The target was a DNA-binding response regulator of the NarL/FixJ family from Lentzea, a protein with receiver and helix-turn-helix domains. The sequence used may cover only part of it.

Target sequence: MALLRGQPAVDIVLVEQWQDADVLVVVHDRLRISDLRELREKMPEFTKPIVLVVQELRESQLLGAVEWGVRAVVPMAQATGDRLIRTITAVAAGAGEIPAKLIGPLLDQVHTLHDAVLRPNGLTSSGLTPREINVLTLIADGKDTTEVAQALWYSERTVKNIIQGMISRLNLRNRAHAVAYAARAGVI

The binder was a 125-residue nanobody, numbered sequentially along its chain.

Starting sequence: EVQLVESGGGLVQPGGSLRLSCAASGFTISRSVMAWFRQAPGKEREGVSGIWLINSEAYYADSVKGRFTISSDNAKNTVYLQMNSLRPEDTAVYYCARARRRSGALSQESSFDYWGKGTLVTVSS

Predicted structure:
Amino acid sequence: MALLRGQPAVDIVLVEQWQDADVLVVVHDRLRISDLRELREKMPEFTKPIVLVVQELRESQLLGAVEWGVRAVVPMAQATGDRLIRTITAVAAGAGEIPAKLIGPLLDQVHTLHDAVLRPNGLTSSGLTPREINVLTLIADGKDTTEVAQALWYSERTVKNIIQGMISRLNLRNRAHAVAYAARAGVI
Amino acid sequence: EVQLVESGGGLVQPGGSLRLSCAASGFTISRSVMAWFRQAPGKEREGVSGIWLINSEAYYADSVKGRFTISSDNAKNTVYLQMNSLRPEDTAVYYCARARRRSGALSQESSFDYWGKGTLVTVSS
């Protein structure tokens, strides 16, 4: 159940009418991940942002809270009516507000998750595979398709397929554009 | 001073396995292009397998694809070649090499400027 200590500038809706809400405000002294799971079970497919008002949130809970749709965390000691209205308004407009002491840990956890998901699936942050990067590196060194194929023990057809596949997947115009894309991403 | 020291060669029967090691010193392998080459008696040295260690992408000559696996252990600064299903035609001196640049043609020995002394692999019944 969302508890909102709103000002006249916001409309409070019944919890049964959660589909009409732009923002969900959740107030807890000490949040458990099970609390968020229970809330989500009552609101299947709720995609709107959550403002979390808590006395305490541990770093270990942070990524889980973000996963469940939390976009702002307001310490209970700082939860004035004016602060809540500004936070709700900002979150409804697509912003996020996380206490500064939690931003660093959140970024570290996102980086760890990125490595755990992208690295096992063979992708880099640029959206290029290591194979595609190596092909583009050789092209950037001035090698033609035949030379790239010889260098990597590929057929020319394989090299052309690798190039076309990355161009199509990334919606690029041609191989020169692919080289420029990779260079701007810093991977070559 | 850059040094590459191969080990793990020996005599093995056809169908057997060997694991070659290349211990590197004087540089950190983790951002290098490393390769294995081999030279059979009376033949020119040929590329066998290579790896772009910055992204761990491995490459294999057709003659060894599916039988050999190149890998590394960055903590030990060592590159490996696991050779399975060995054949008499795999008999050669195997050399570890480091590419001159961070990019290079793995099949061409001219792309490599540092070489080990080699380790002999004999596949004979």
């Amino acid at each position: 159940m969302a508890l909102l200590r709103g000002q006249p500038a916001v409309d409070i809706v019944l919890v049964e009418q959660w589909q009409d809400a732009d923002v969900l405000v959740v107030v807890h002294d000490r949040l458990r991940i099970s609390d968020l799971r229970e809330l989500r079970e009552k609101m299947p497919e709720f995609t709107k942002p959550i403002v979390l008002v808590v006395q305490e949130l541990r770093e270990s809970q942070l990524l889980g809270a973000v996963e469940w749709g939390v976009r702002a965390v307001v310490p209970m000691a700082q939860a004035t009516g004016d602060r809540l209205i500004r936070t709700i308004t900002a979150v409804a407009a697509g912003a996020g507000e996380i206490p500064a002491k939690l931003i660093g840990p959140l970024l570290d956890q996102v980086h760890t998750l990125h490595d755990a998901v992208l690295r096992p699936n063979g992708l880099t942050s640029s959206g290029l595979t290591p194979r595609e990067i190596n092909v583009l590196t050789l092209i950037a060194d001035g090698k033609d398709t035949t030379e790239v194929a010889q260098a990597l023990w590929y057929s020319e057809r394989t090299v052309k397929n690798i190039i076309q596949g990355m161009i199509s997947r990334l919606n690029l115009r041609n191989r020169a554009h692919a080289v420029a894309y990779a260079a701007r991403a810093g991977v070559i | 001073e850059v040094q590459l020291v191969e080990s793990g060669g020996g005599l093995v029967q056809p169908g057997g396995s060997l694991r070659l090691s290349c211990a590197a010193s004087g540089f950190t392998i983790s951002r290098s292009v490393m390769a294995w080459f081999r030279q059979a008696p009376g033949k020119e040295r040929e590329g066998v397998s290579g790896i772009w260690l910055i992204n761990s992408e491995a490459y294999y000559a057709d003659s060894v694809k599916g039988r050999f696996t190149i890998s590394s252990d960055n903590a030990k600064n060592t590159v490996y070649l696991q050779m399975n299903s060995l054949r008499p035609e795999d008999t050669a001196v195997y050399y570890c090499a480091r590419a001159r640049r961070r990019s290079g043609a793995l099949s061409q020995e001219s792309s490599f400027d540092y070489w080990g002394k080699g380790t002999l692999v004999t596949v004979s019944s």

The site on the target comprised a helical stretch from Pro130 to Asp141, a second from Gln150 to Leu152, and loop residues including Lys143, Trp153, Tyr154 and Val187. The nanobody met it mainly with CDR2 and CDR3. All structures and binding effects described here were computed, and none was measured. Each mutant was made from, and compared with, the best design up to that point, called the baseline.

## Mutant 1: position 59

With the binder's Tyr59 changed to Leu, predicted binding strength was lower than for the starting design. This CDR2 tyrosine had hydrogen-bonded to the target's Asn134 and packed against Leu152, Trp153 and Tyr154. No reliable pose emerged for the mutant, but leucine has neither a hydroxyl nor a broad ring, so both roles probably suffered.

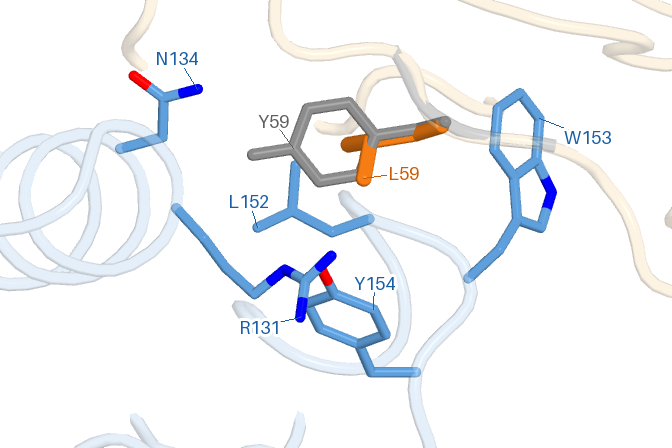
Tyr59 to Leu, overlaid on the earlier pose near Asn134, Leu152, Trp153 and Tyr154, with the old side chain gray, the new one orange and target residues blue. Only one of the repeated predictions is pictured each time, with dashes for its possible hydrogen bonds; only those that persist from model to model count as bonds in the text.

## Mutant 2: positions 55 and 57

As a result of Asn55 to Tyr and Glu57 to Asp, computed affinity decreased sharply. Both CDR2 residues had rested on the target's Pro130, with Asn55 hydrogen-bonding to Asn134, and Glu57 packing against Arg131 and forming a salt bridge with it. The mutant could not be placed with confidence. A bulky ring at 55 or a shorter reach at 57 could have been responsible.

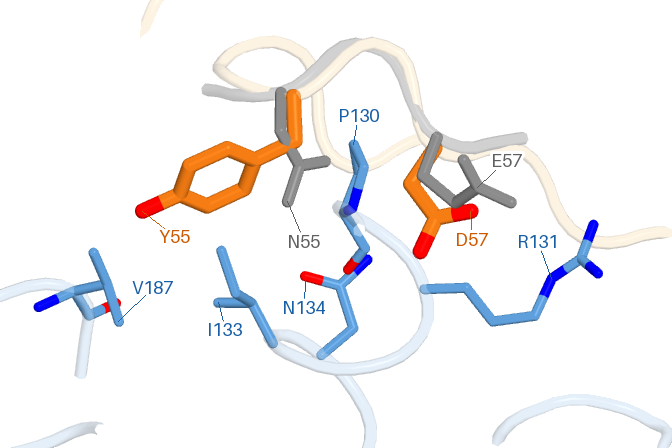
Asn55 to Tyr and Glu57 to Asp, overlaid on the earlier pose near Pro130, Arg131 and Asn134.

## Mutant 3: positions 59 and 106

Owing to Tyr59 to Phe and Leu106 to Thr, the modelled complex weakened greatly. Leu106, in CDR3, had made a backbone-to-backbone hydrogen bond with the target's Ala151 and leaned on Leu152 and Trp153. Threonine offers less nonpolar surface, while phenylalanine lacks the hydroxyl for bonding to Asn134. The pose was uncertain, and the two effects could not be separated.

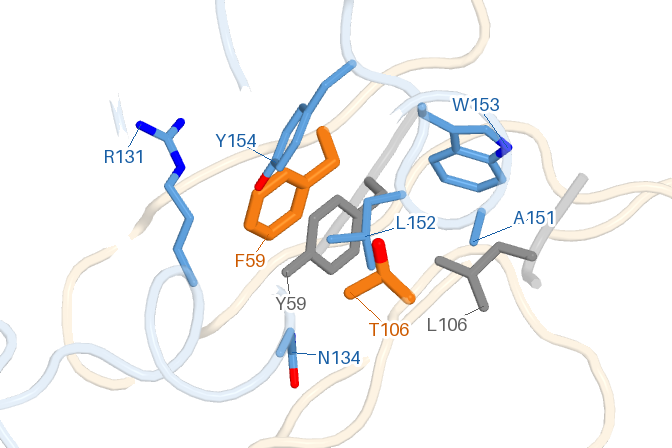
Tyr59 to Phe and Leu106 to Thr, with Asn134, Ala151, Leu152 and Trp153.

## Mutant 4: position 59

The Tyr59 to Asp mutant was compared with the baseline, and its predicted binding was judged far worse. No dependable pose was found. Aspartate can accept hydrogen bonds, but it is short and charged, and presumably a poor substitute for a ring lying against the target's Leu152, Trp153 and Tyr154.

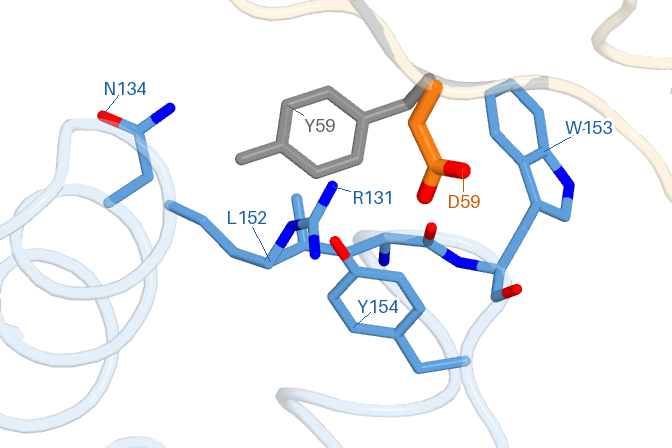
Tyr59 to Asp, overlaid on the earlier pose near Asn134, Leu152, Trp153 and Tyr154.

## Mutant 5: position 105

For the Ala105 to Ser mutant, predicted affinity improved. Serine packed on the target's Ala151 just as alanine had, and the gains lay elsewhere in CDR3. The binder's Arg102 formed a hydrogen bond to the backbone of Val187. Ser103, already hydrogen-bonded to the target's Asp141, now also packed against it and bonded through its backbone to Lys143. The edit may have let the loop settle more closely, and it entered the baseline.

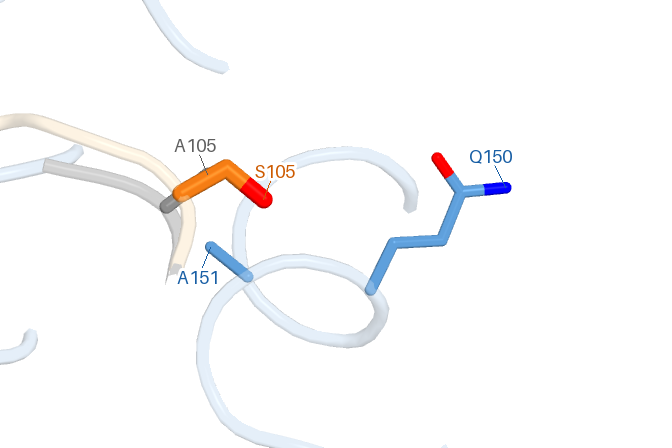
Ala105 to Ser, with Gln150 and Ala151.

## Mutant 6: positions 50 and 106

With Gly50 to Met and Leu106 to Val, binding was predicted to be weaker than for the new baseline. In CDR2, Gly50 had only grazed the target's Trp153, whereas methionine packed on both it and Leu152. Val106 touched Ala151 but lacked leucine's backbone bond and Trp153 contact. The binder's Trp52 gained packing on Leu138, and Ser107 on Gln150, yet the recent gains at Arg102 and Ser103 vanished. Added packing apparently did not repay the lost hydrogen bonds.

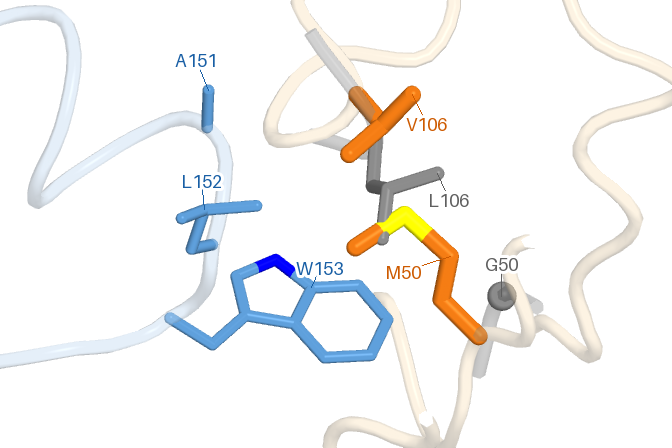
Gly50 to Met and Leu106 to Val, with Ala151, Leu152 and Trp153.

## Mutant 7: position 57

As a result of Glu57 to Met, predicted affinity decreased. Both side chains packed on the target's Pro130 and Arg131, and the starting salt bridge was already absent from the baseline model, so the contacts did not explain the loss. A negative charge near the arginine may still have been useful.

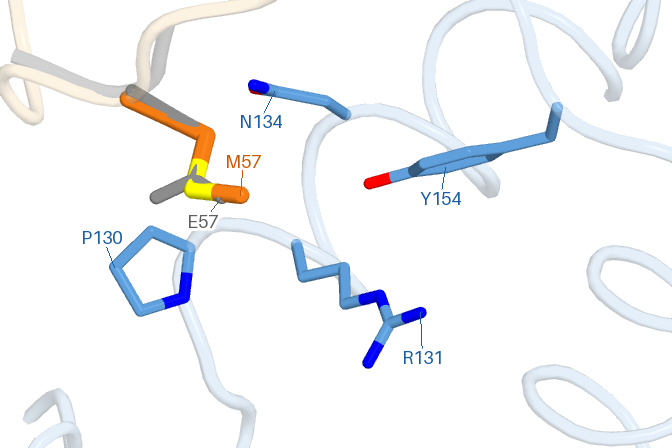
Glu57 to Met, with Pro130 and Arg131.

## Mutant 8: positions 103 and 106

Owing to Ser103 to Asp and Leu106 to Phe, the modelled complex weakened. Asp103 lost serine's hydrogen bonds to the target's Asp141 and Lys143, and put a negative charge beside that of Asp141. Phe106 kept the Ala151 backbone bond and Trp153 packing. Elsewhere, the binder's Trp52 gained contact with Leu138, while Arg102 released Val187 and Ser107 stopped packing on Trp153. Charge repulsion was a plausible cause, though neither edit was tested alone.

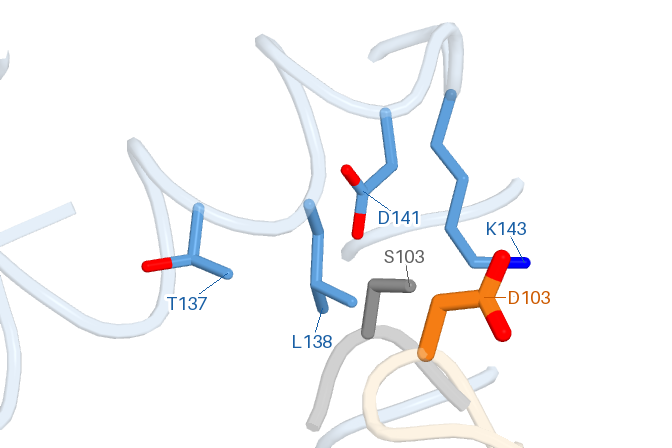
Ser103 to Asp, with Leu138, Asp141 and Lys143.

## Mutant 9: position 55

When the Asn55 to Glu mutant was set against the baseline, its computed binding was judged far worse, and no credible pose remained. Asparagine's compact, neutral amide had fitted against the target's Pro130 while bonding to Asn134. Glutamate is longer, charged and unable to donate a hydrogen bond, any of which could have spoiled that fit.

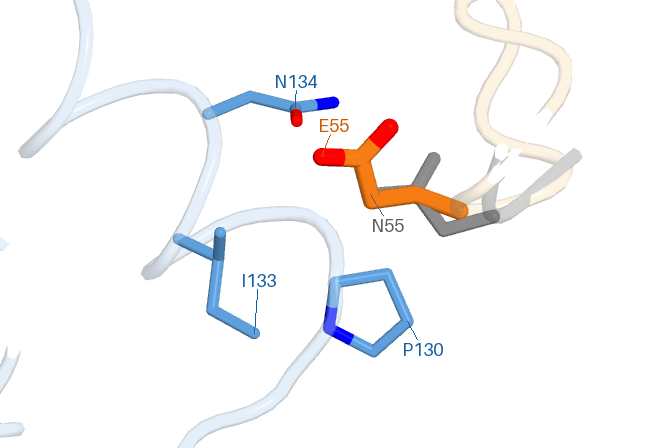
Asn55 to Glu, overlaid on the earlier pose near Pro130, Ile133 and Asn134.

## Mutant 10: position 106

For the Leu106 to Asp mutant, predicted affinity declined steeply, and the pose became unreliable. Aspartate retains the backbone atoms that had bonded to the target's Ala151, but replaces a nonpolar side chain beside Trp153 with a charge. The cost of stripping water from that charge probably disfavored the contact.

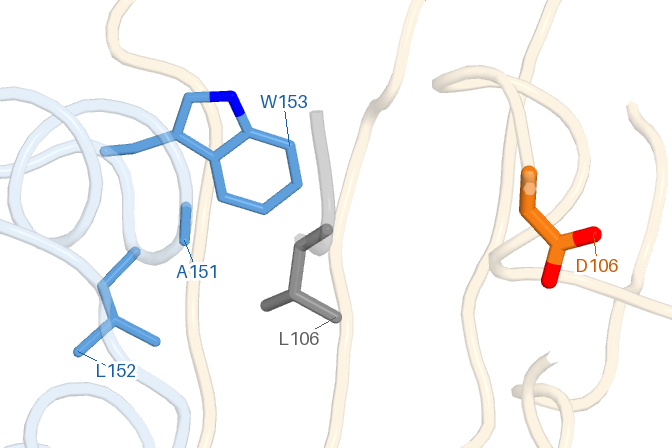
Leu106 to Asp, overlaid on the earlier pose near Ala151, Leu152 and Trp153.

## Mutant 11: positions 104 and 107

With Gly104 to Ala and Ser107 to Thr, predicted binding strength was higher than for the baseline. Ala104, like glycine, only brushed the target's Leu138 and Ala151. Thr107 preserved serine's hydrogen bond to the Gln150 backbone and its packing on Trp153. No new contact accounted for the gain, although each added methyl group could have restrained CDR3. Both edits were carried forward.

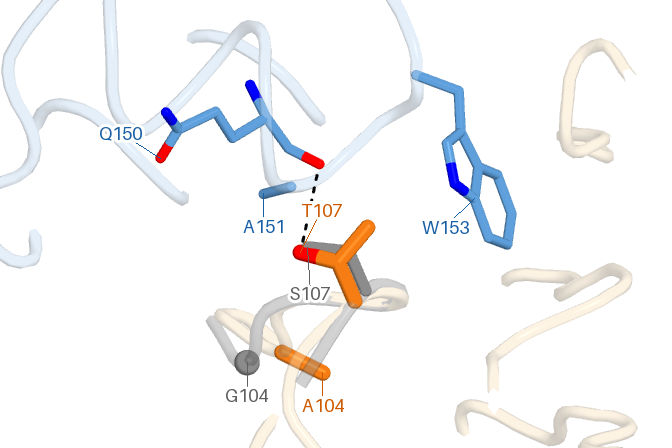
Gly104 to Ala and Ser107 to Thr, with Gln150, Ala151 and Trp153.

## Mutant 12: positions 52, 53, 109 and 111

As a result of Trp52 to Phe, Leu53 to Val, Glu109 to Pro and Ser111 to Asp, computed affinity increased. Phe52 packed on the target's Asn134 and Leu152, as tryptophan had in the baseline. Position 53 in CDR2 and positions 109 and 111 in CDR3 made no lasting target contact before or after. The contacts left the gain unexplained, and no single edit could be credited. All four joined the baseline.

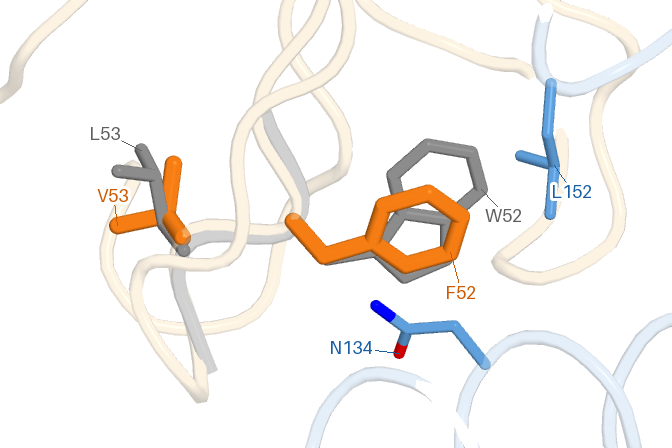
Trp52 to Phe and Leu53 to Val, with the old binder overlaid on the new pose near Asn134 and Leu152.

## Mutant 13: position 52

Owing to Phe52 to Tyr, the complex was predicted to weaken. Tyrosine stayed against the target's Asn134 but lost contact with Leu152. Its hydroxyl found no hydrogen-bond partner on the target and may have pushed the ring away from the leucine.

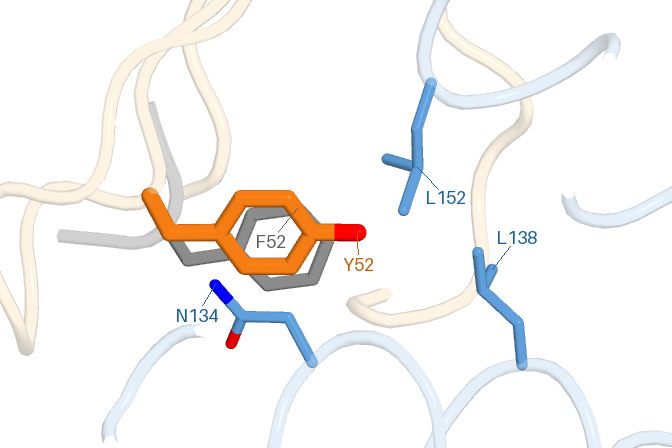
Phe52 to Tyr, with Asn134, Leu138 and Leu152.

## Mutant 14: positions 53, 54, 59 and 106

A mutant combining Val53 to Asp, Ile54 to Tyr, Tyr59 to Ile and Leu106 to Val was judged far worse in predicted binding. It had no trustworthy pose. Val53 and Ile54 had not steadily touched the target, whereas Tyr59 and Leu106 both lay on its Trp153. Losing those two side chains was a likely cause, though the other edits may have contributed.

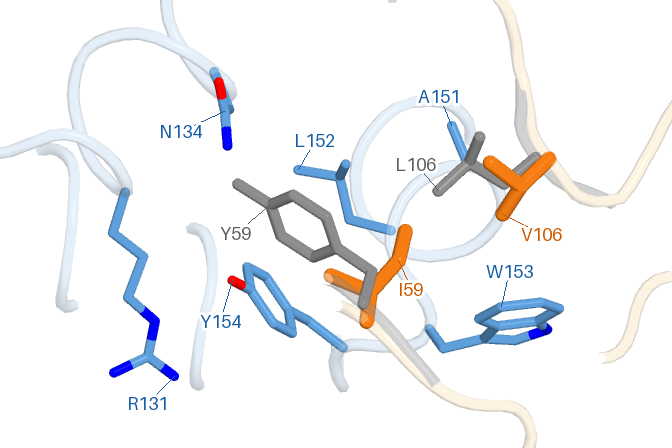
Tyr59 to Ile and Leu106 to Val, with Asn134, Ala151, Leu152 and Trp153.

## Mutant 15: positions 57 and 107

For the mutant with Glu57 to Phe and Thr107 to Trp, expected affinity fell sharply, and the binding geometry was unresolved. Phenylalanine removed the negative charge near the target's Arg131. Tryptophan put a large ring where a small hydroxyl-bearing residue had bonded to the Gln150 backbone. Either might have disrupted the fit.

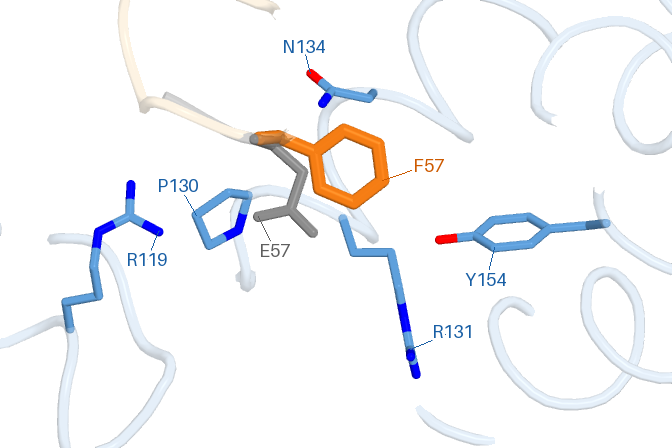
Glu57 to Phe, overlaid on the earlier pose near Pro130, Arg131 and Asn134.

## Mutant 16: position 55

With Asn55 to Asp, predicted binding strength was far below the baseline, and no convincing pose was obtained. Aspartate is almost the same size as asparagine, so bulk was an unlikely cause. Together with the glutamate result, this suggested that the spot beside the target's Pro130 and Asn134 favored a neutral hydrogen-bond donor over a carboxylate.

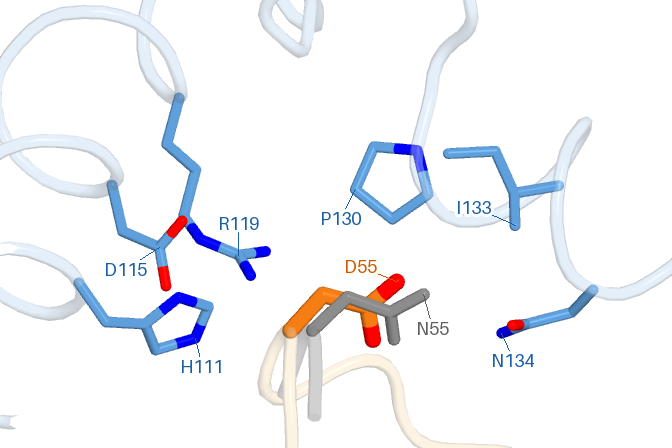
Asn55 to Asp, overlaid on the earlier pose near Pro130, Ile133 and Asn134.

## Mutant 17: positions 55, 103, 105 and 106

As a result of Asn55 to Asp, Ser103 to Arg, Ser105 to Glu and Leu106 to Phe, computed affinity decreased greatly, leaving no reliable pose. Arginine might in principle pair with the target's Asp141, but both it and Glu105 replaced small, closely packed serines. Since Asp55 alone had caused a large predicted loss, little could be inferred about the CDR3 edits.

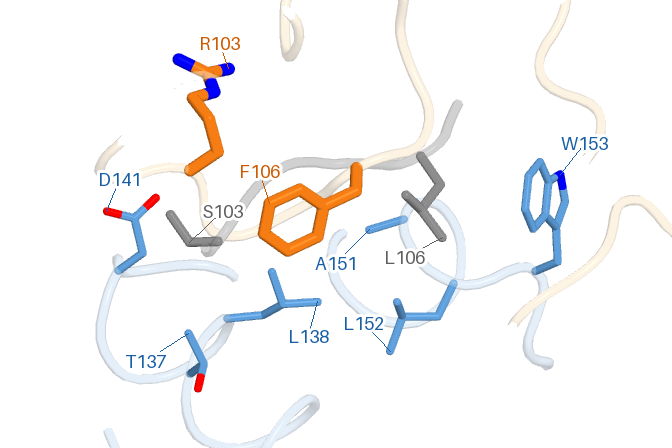
Ser103 to Arg and Leu106 to Phe, overlaid on the earlier pose near Asp141, Ala151 and Trp153.

## The resulting design

Mutant 12 was the best overall, with a confidently modelled interface and far better predicted binding than the start. It carried Trp52 to Phe, Leu53 to Val, Gly104 to Ala, Ala105 to Ser, Ser107 to Thr, Glu109 to Pro and Ser111 to Asp.

Final sequence: EVQLVESGGGLVQPGGSLRLSCAASGFTISRSVMAWFRQAPGKEREGVSGIFVINSEAYYADSVKGRFTISSDNAKNTVYLQMNSLRPEDTAVYYCARARRRSASLTQPSDFDYWGKGTLVTVSS

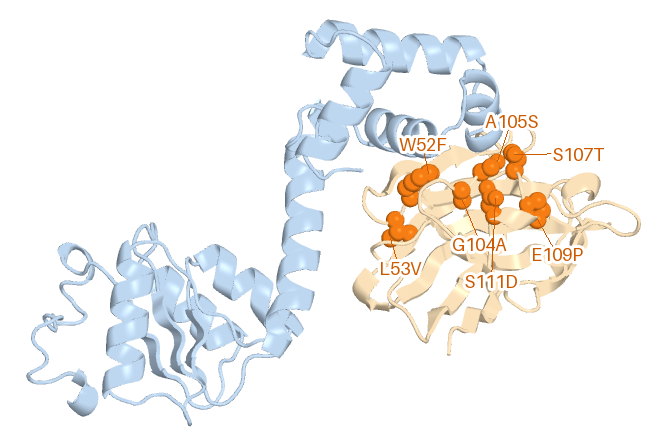
The final complex, with the target pale blue, the binder pale orange and the side chains that differ from the start as orange spheres.

## What the target favored

In CDR2, the predictions favored tyrosine at 59, whose hydroxyl could reach the target's Asn134 while its ring covered Leu152, Trp153 and Tyr154. They favored a neutral asparagine at 55 for Pro130 and Asn134, glutamate at 57 beside Arg131, and phenylalanine over tyrosine at 52 against Leu152.

In CDR3, they favored a nonpolar leucine at 106, bonded through its backbone to the target's Ala151 and packed on Trp153, a residue also touched by the binder's framework Ala61. Around it, the best design used small polar residues: Ser103 at Asp141 and Lys143, Ser105 at Ala151, and Thr107 at the Gln150 backbone. Arg102 extended this network to Val187.

The predictions most clearly disfavored acidic side chains at 55, 59 and 106, and the loss of tyrosine at 59. Combined edits also cautioned against a negative charge at 103, bulk at 107, and extra packing gained at the expense of CDR3's hydrogen bonds.